Interviewer: The target is a DUF1492 domain-containing protein from Agathobaculum.

Target sequence: MTEVIMSKEELEHLRSLNRELEHDLRRLHELESAVSGRTSSISGLPHIGVLQDNVSLYISIIDELKRVIMDRVLESILEYAKLNAFINGIEDPLLRQILLYRYVDDLQWRQIAAQVGGDNTASSVRKIAERYLKTLPQGTAQKT

Starting nanobody, numbered sequentially along its chain: EVQLVESGGGLVQAGGSLRLSCVASGITFSRFFNAWYRQPPGNERDWVATIIREYTFSADSVKGRFTVSRDNAKNTLYLQMNSLEPEDTATYYCWDKKAFIWGQGTLVTVSS

Predicted structure:
Amino acid sequence: MTEVIMSKEELEHLRSLNRELEHDLRRLHELESAVSGRTSSISGLPHIGVLQDNVSLYISIIDELKRVIMDRVLESILEYAKLNAFINGIEDPLLRQILLYRYVDDLQWRQIAAQVGGDNTASSVRKIAERYLKTLPQGTAQKT
Amino acid sequence: EVQLVESGGGLVQAGGSLRLSCVASGITFSRFFNAWYRQPPGNERDWVATIIREYTFSADSVKGRFTVSRDNAKNTLYLQMNSLEPEDTATYYCWDKKAFIWGQGTLVTVSS
Repeated sequence: MTEVIMSKEELEHLRSLNRELEHDLRRLHELESAVSGRTSSISGLPHIGVLQDNVSLYISIIDELKRVIMDRVLESILEYAKLNAFINGIEDPLLRQILLYRYVDDLQWRQIAAQVGGDNTASSVRKIAERYLKTLPQGTAQKT
Repeated sequence: EVQLVESGGGLVQAGGSLRLSCVASGITFSRFFNAWYRQPPGNERDWVATIIREYTFSADSVKGRFTVSRDNAKNTLYLQMNSLEPEDTATYYCWDKKAFIWGQGTLVTVSS
């Protein structure tokens, strides 16, 4: 009775969420590096008020970005739990691996084929996945 | 075979500390998304802390008290828990995005 249903759109949403998370983490790293490079010891300038204003602005931007990242982390946690239940309902181990590589690891089909090995090609793993995805409901799961 | 094995749980008095470990076999933890969750008795599994690449994030309820870290050479995820409170009592689970599985859990009991 606890069958989990996911749509292709929900699976693609998880990929988008992962990409945005990676982008935000890179941006956070850039901003933190910029704050480190703005220490007064480098500039030598005595105008503390101006330095404090610029640092305060960067810290405010960093804090907001951390909140955005936290929201994406929390959403990812919920989506991974749903995906985990969905994947556990798939009996075919190859299909499970392909879907995980595609939607969790965001691999290209060529990379997935290399990972699963055997006689699989980019085309064969894509066809396996797409054939299964056609069996899923359109749009959001639990549409009444 | 991919497995995640948590350890380090036990009974501790409030204000105490514990360090949980999660050892992975069959996969490499490296730069991926790793997390700690906990399930208090009779409640839902709650997120505790996450490490992604070099960045760490934690739930507000444990911020400043719990620290997640990862040792890639030992393929081990850690959770350092300080200033423990009775509401931290739960079974703690390790999770790995790449393997997409849960460990068996380790019980932490914090007494008043």

Designer: The structures and binding effects are all predictions, not measurements, and may be mistaken.

Interviewer: The first step changes the binder's arginine 53 to tyrosine, in CDR2. What happens?

Designer: Computed binding goes down. Arg53 forms a salt bridge with the target's Glu22, and a neutral tyrosine cannot supply that charge pairing. This is a likely cause, though the variant has no reliable pose to inspect. The starting design remains the parent, the best design so far, on which the next replacement is made.

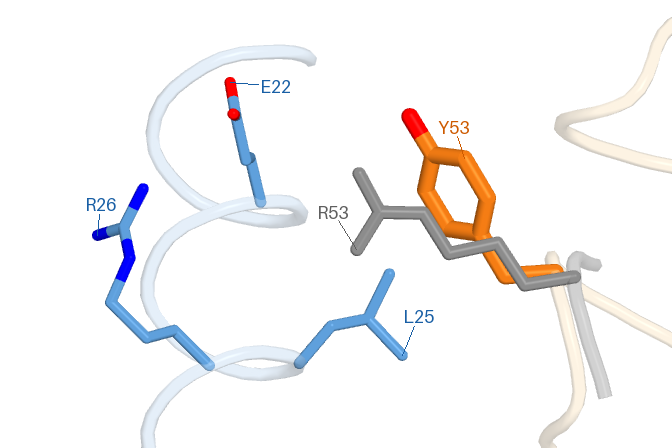
Binder arginine 53 to tyrosine, with the old side chain in gray, the new one in orange and target Glu22, Leu25 and Arg26 in blue. Each close-up shows one of several predicted models, with close polar atoms joined by dashes; some don't hold up in repeat predictions, and the text doesn't count them.

Interviewer: What about serine 58 to tyrosine in CDR2, together with phenylalanine 100 to asparagine in CDR3?

Designer: The pair lowers computed binding and is dropped. In the parent, Ser58 only grazes target Met70, while Phe100 lies against target Tyr80, Leu83, Asn84, Leu100 and Val104. A small polar asparagine seems a poor match for that mostly hydrophobic patch. But the variant cannot be placed with confidence, and either replacement could be responsible.

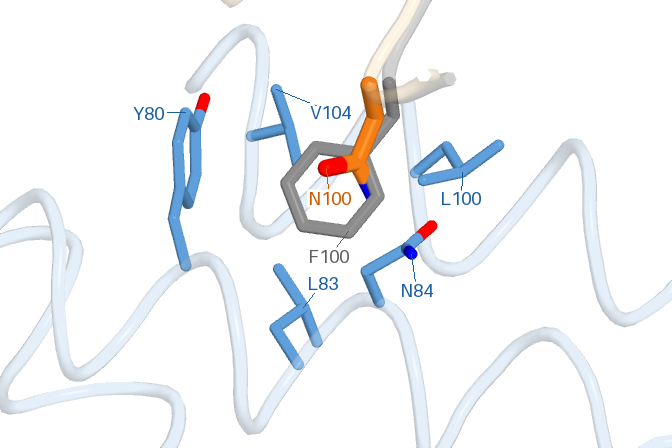
Binder phenylalanine 100 to asparagine, with target Tyr80, Leu83, Asn84, Leu100 and Val104.

Interviewer: And tyrosine 55 to lysine, in CDR2?

Designer: Computed binding goes down, so the parent stays. The binder's Tyr55 rests on target Leu25, Leu28 and Glu32. Lysine might seem a natural partner for the glutamate, but no dependable pose emerges to support that pairing. A charged tip may be unwelcome beside the leucines.

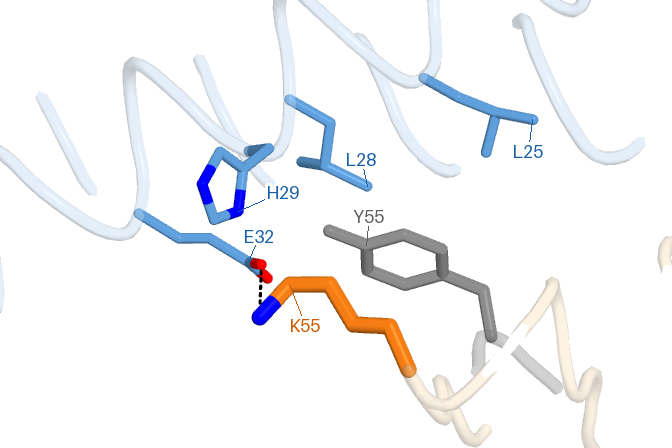
Binder tyrosine 55 to lysine, with target Leu25, Leu28, His29 and Glu32.

Interviewer: How does phenylalanine 100 to leucine fare?

Designer: Computed binding is about the same, and phenylalanine is retained. Of the patch that the ring covers, the new leucine reaches only the target's own Leu100. Giving up so much contact at little cost suggests that an aromatic ring is not essential here, and that a smaller hydrophobic side chain can serve.

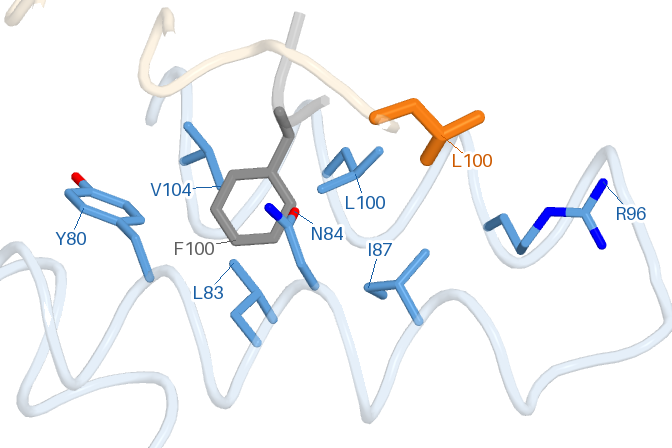
Binder phenylalanine 100 to leucine, with target residues including Tyr80, Leu83, Asn84, Leu100 and Val104.

Interviewer: The next step combines phenylalanine 57 to asparagine with serine 58 to arginine, both in CDR2. What follows?

Designer: Computed binding goes down sharply, and neither is kept. The binder's Phe57 sits against target Ile69 and Met70, with Ser58 at the edge of that methionine. Putting polar and charged groups beside this greasy stretch of helix plausibly spoils the fit. There is no trustworthy pose, however, and the two effects cannot be separated.

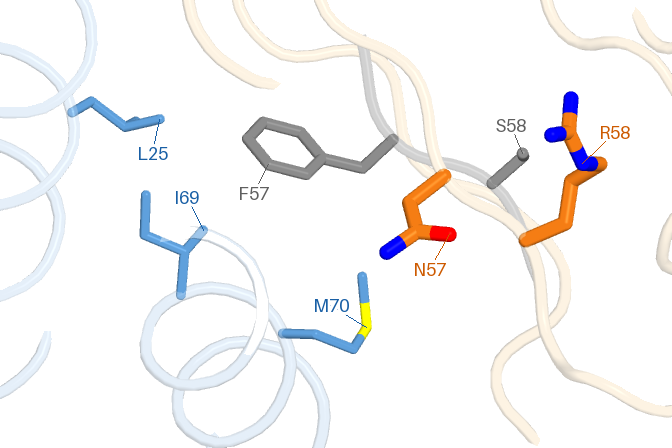
Binder phenylalanine 57 to asparagine and serine 58 to arginine, with target Leu25, Ile69 and Met70.

Interviewer: What does phenylalanine 33 to histidine do, in CDR1?

Designer: It sends computed binding down, leaving the parent as it is. The binder's Phe33 leans on target Tyr80. Histidine keeps a ring, but a smaller and more polar one that is harder to bury without hydrogen-bond partners. That explanation is an inference, since the variant's placement is uncertain.

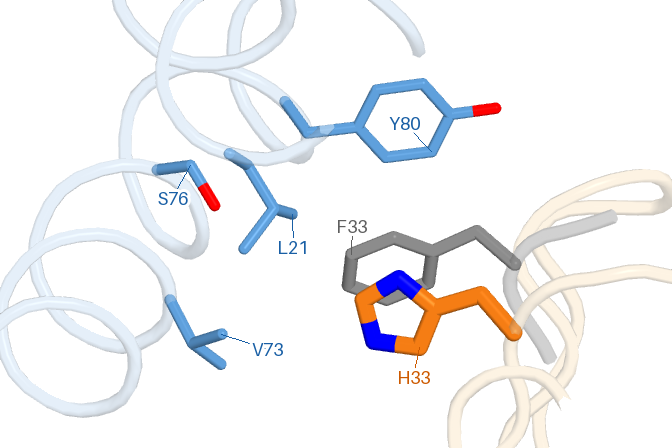
Binder phenylalanine 33 to histidine, with target Leu21, Val73, Ser76 and Tyr80.

Interviewer: And arginine 31 to phenylalanine with phenylalanine 33 to methionine, in the same loop?

Designer: Computed binding goes up, and this becomes the parent. Met33 keeps the contact with target Tyr80 and also reaches Val73, perhaps because a flexible nonpolar chain follows the helix surface better than a ring. Position 31 makes no lasting contact before or after, while the binder's Arg53 gains one with target Leu25. Methionine offers the more visible explanation, but the credit belongs to the pair.

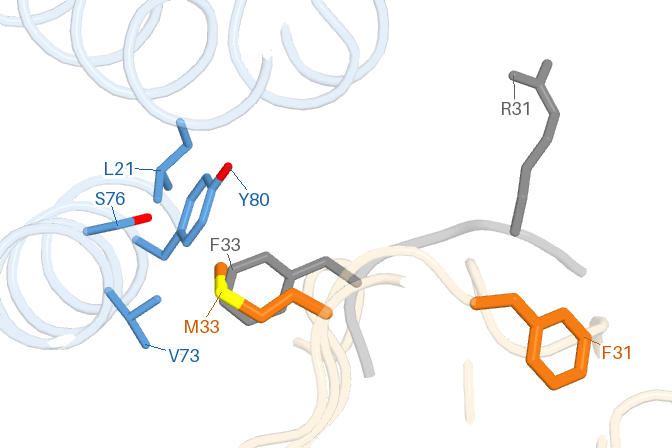
Binder phenylalanine 33 to methionine and arginine 31 to phenylalanine, with target Leu21, Val73, Ser76 and Tyr80.

Interviewer: What comes of lysine 97 to serine, in CDR3?

Designer: Computed binding rises, so Ser97 is carried forward. In the parent, Lys97 lies against target Tyr80 and Val104. Serine keeps only Tyr80, and the binder shifts its position. CDR1 gains hydrogen bonds, from Thr28 to target Tyr101 and from Ser30 and the Phe31 backbone to target Asp105. In exchange, the binder's Phe32 leaves target Glu22 and Leu25, and its Trp47 leaves target Leu74. Removing a long side chain may let the nanobody settle differently, with the benefit appearing in another loop.

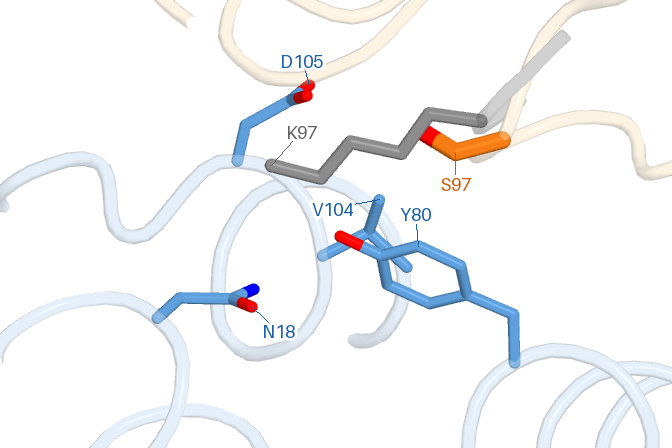
Binder lysine 97 to serine, with target Asn18, Tyr80, Val104 and Asp105.

Interviewer: How about tyrosine 55 to leucine?

Designer: Computed binding falls a long way, and the parent is unchanged. In the shifted pose, Tyr55 contacts target Leu25, Arg26 and His29, and leucine lets go of Arg26. The binder's Phe32 also loses target Leu21, and its Ala99 loses a backbone hydrogen bond to target Asn84, although Phe57 picks up target Ile69. These scattered losses suggest that, in this parent, the replacement disturbs the wider fit.

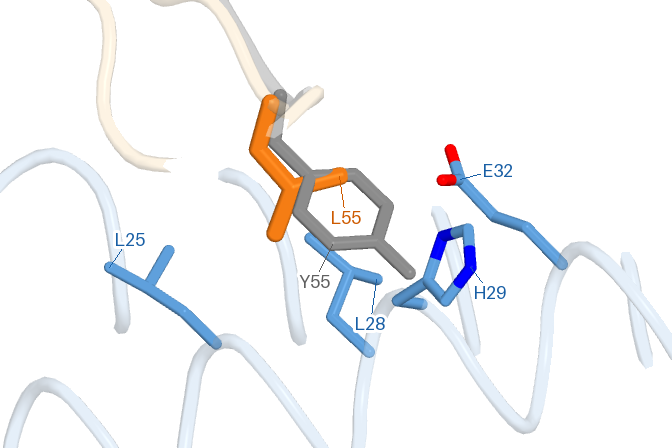
Binder tyrosine 55 to leucine, with the old binder laid onto the new pose beside target Leu25, Leu28, His29 and Glu32.

Interviewer: And alanine 99 to phenylalanine, in CDR3?

Designer: There is a steep drop in computed binding, so alanine stays. Ala99 bonds to target Asn84 through its backbone, an interaction that needs no large side chain. A bulky ring might crowd the loop out of position, but the variant gives no pose firm enough to confirm that.

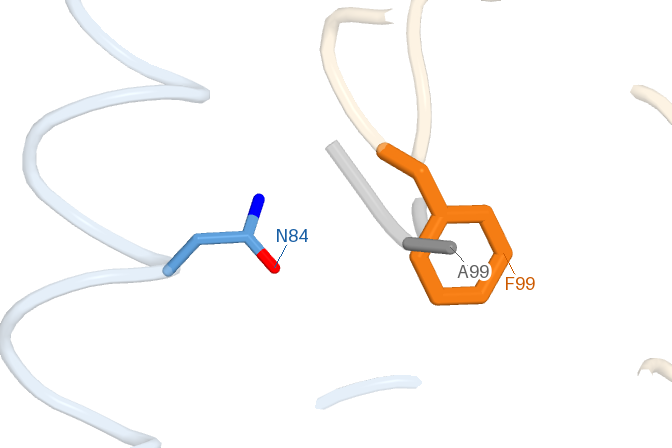
Binder alanine 99 to phenylalanine, with target Asn84.

Interviewer: What is the effect of arginine 53 to asparagine?

Designer: Computed binding goes down heavily, and the replacement is discarded. Arg53 lies along target Glu22, forms the salt bridge with it and donates a hydrogen bond to the backbone of target Asp105. Asparagine holds no persistent contact. The binder's Thr28, Phe31 and Lys98 also lose target Tyr101, Gln115 and Leu100, respectively, and new packing by its Phe32, Tyr37 and Phe57 evidently does not compensate. Together with the tyrosine result, this suggests that the position needs arginine's charge and reach.

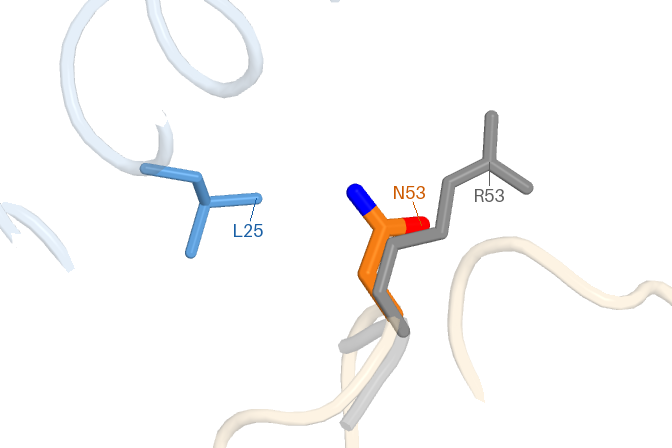
Binder arginine 53 to asparagine, with the old binder laid onto the new pose beside target Leu25.

Interviewer: What about phenylalanine 29 to leucine, in CDR1?

Designer: Computed binding goes up, and Leu29 joins the parent. Neither side chain touches the target consistently, so the contacts do not explain the gain. An effect on the shape of the loop is possible, but speculative.

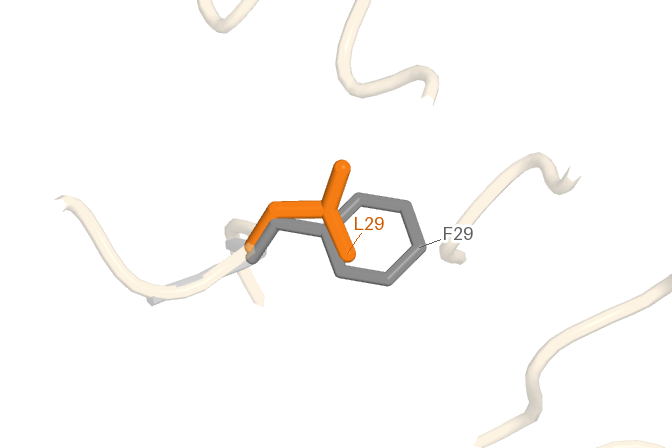
Binder phenylalanine 29 to leucine, with no target residue near enough to be drawn.

Interviewer: On this parent, what does tyrosine 55 to leucine do?

Designer: This time computed binding goes up, and Leu55 is kept. Leucine now preserves the tyrosine's contacts with target Leu25, Arg26 and His29. The backbone of the binder's Thr56 gains a hydrogen bond to target His29, and its framework Lys63 gains a salt bridge with target Glu32, though Phe32 again loses target Leu21. The two parents differ only at binder position 29, so a residue with no regular target contact appears to decide how this replacement fares.

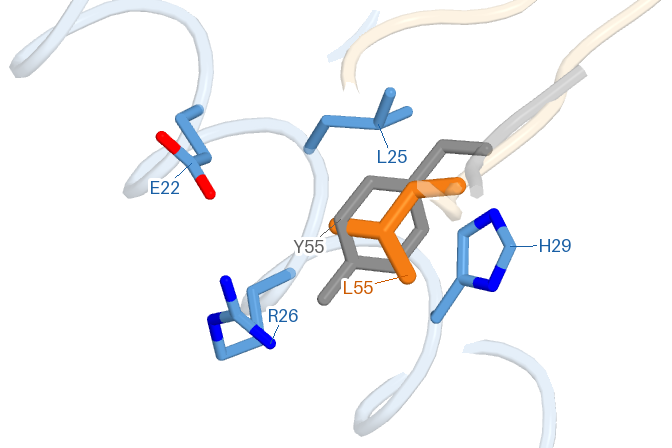
Binder tyrosine 55 to leucine, with target Glu22, Leu25, Arg26 and His29.

Interviewer: And glutamate 54 to serine, in CDR2?

Designer: Computed binding holds roughly level, so the parent keeps Glu54. Neither residue engages the target in a sustained way. The neighbouring Arg53 gains a salt bridge with target Asp106, possibly because a nearby negative charge is gone, but the added contact brings no clear benefit.

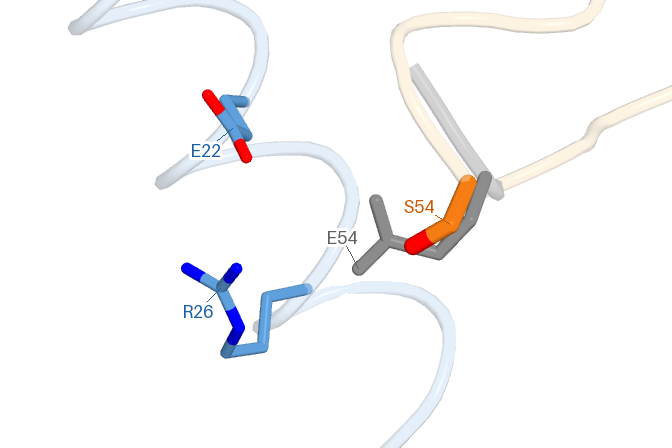
Binder glutamate 54 to serine, with target Glu22 and Arg26.

Interviewer: What happens with phenylalanine 57 to serine?

Designer: Computed binding goes down, and phenylalanine stays. Its ring spans target Leu25, Ile69 and Met70, whereas serine merely brushes Leu25. The binder's Phe31 also loses target Tyr101, its Trp47 loses target Met70, and its Lys63 loses the salt bridge to target Glu32. This single replacement supports what the earlier pair with asparagine suggests: the surface here seems to prefer a large hydrophobic side chain.

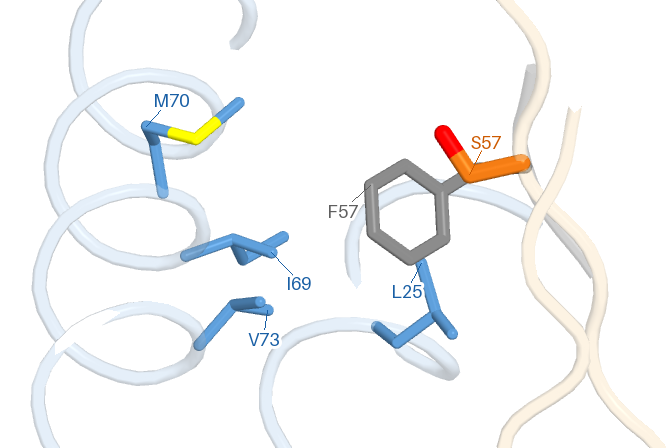
Binder phenylalanine 57 to serine, with target Leu25, Ile69, Met70 and Val73.

Interviewer: Which design comes out best overall?

Designer: The current parent, whose computed binding is far above that of the start and whose interface is predicted with confidence. It carries phenylalanine 29 to leucine, arginine 31 to phenylalanine, phenylalanine 33 to methionine, tyrosine 55 to leucine and lysine 97 to serine.

Final sequence: EVQLVESGGGLVQAGGSLRLSCVASGITLSFFMNAWYRQPPGNERDWVATIIRELTFSADSVKGRFTVSRDNAKNTLYLQMNSLEPEDTATYYCWDSKAFIWGQGTLVTVSS

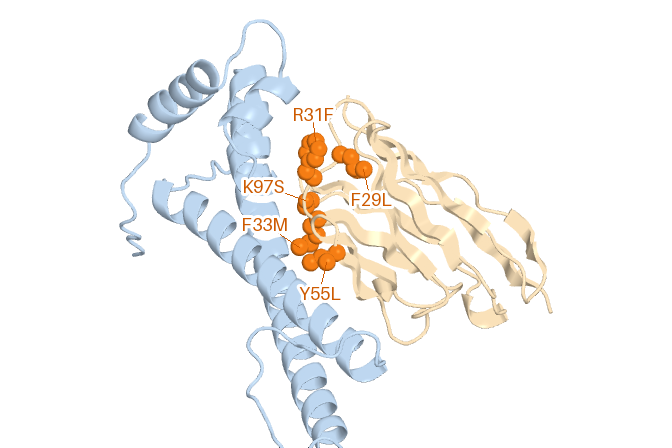
The whole final complex, with the target in pale blue, the binder in pale orange and the side chains that differ from the start as orange spheres.

Interviewer: So what does this target want from a binder?

Designer: The predictions favor hydrophobic cover for its helices, held by well-placed polar contacts. In CDR2, that means a long, positive Arg53 for target Glu22 and a large, nonpolar Phe57 across target Leu25, Ile69 and Met70. Leu55 suits target Leu25, Arg26 and His29, but is favored only alongside the binder's Leu29.

Around target Tyr80, the favored design places nonpolar Met33, Trp95 and Phe100, with leucine tolerated at 100. It keeps small residues at 97 and 99, where the Ala99 backbone bonds to target Asn84. Target Asp105 is a polar hub, met by the binder's Ser30, Lys98, Arg53 and Phe31 backbone. Nearby, Thr28 bonds to target Tyr101, and Phe31 lies against target Tyr101, Leu107 and Gln115. Several of these roles rest on the modelled structure alone, with no replacement to test them.

The predictions argue against losing the arginine at 53, and against small polar residues at 57, lysine at 55, histidine at 33 and a bulky ring at 99. They also favor judging each replacement in its own parent, since a change away from the contact surface can reverse its computed effect.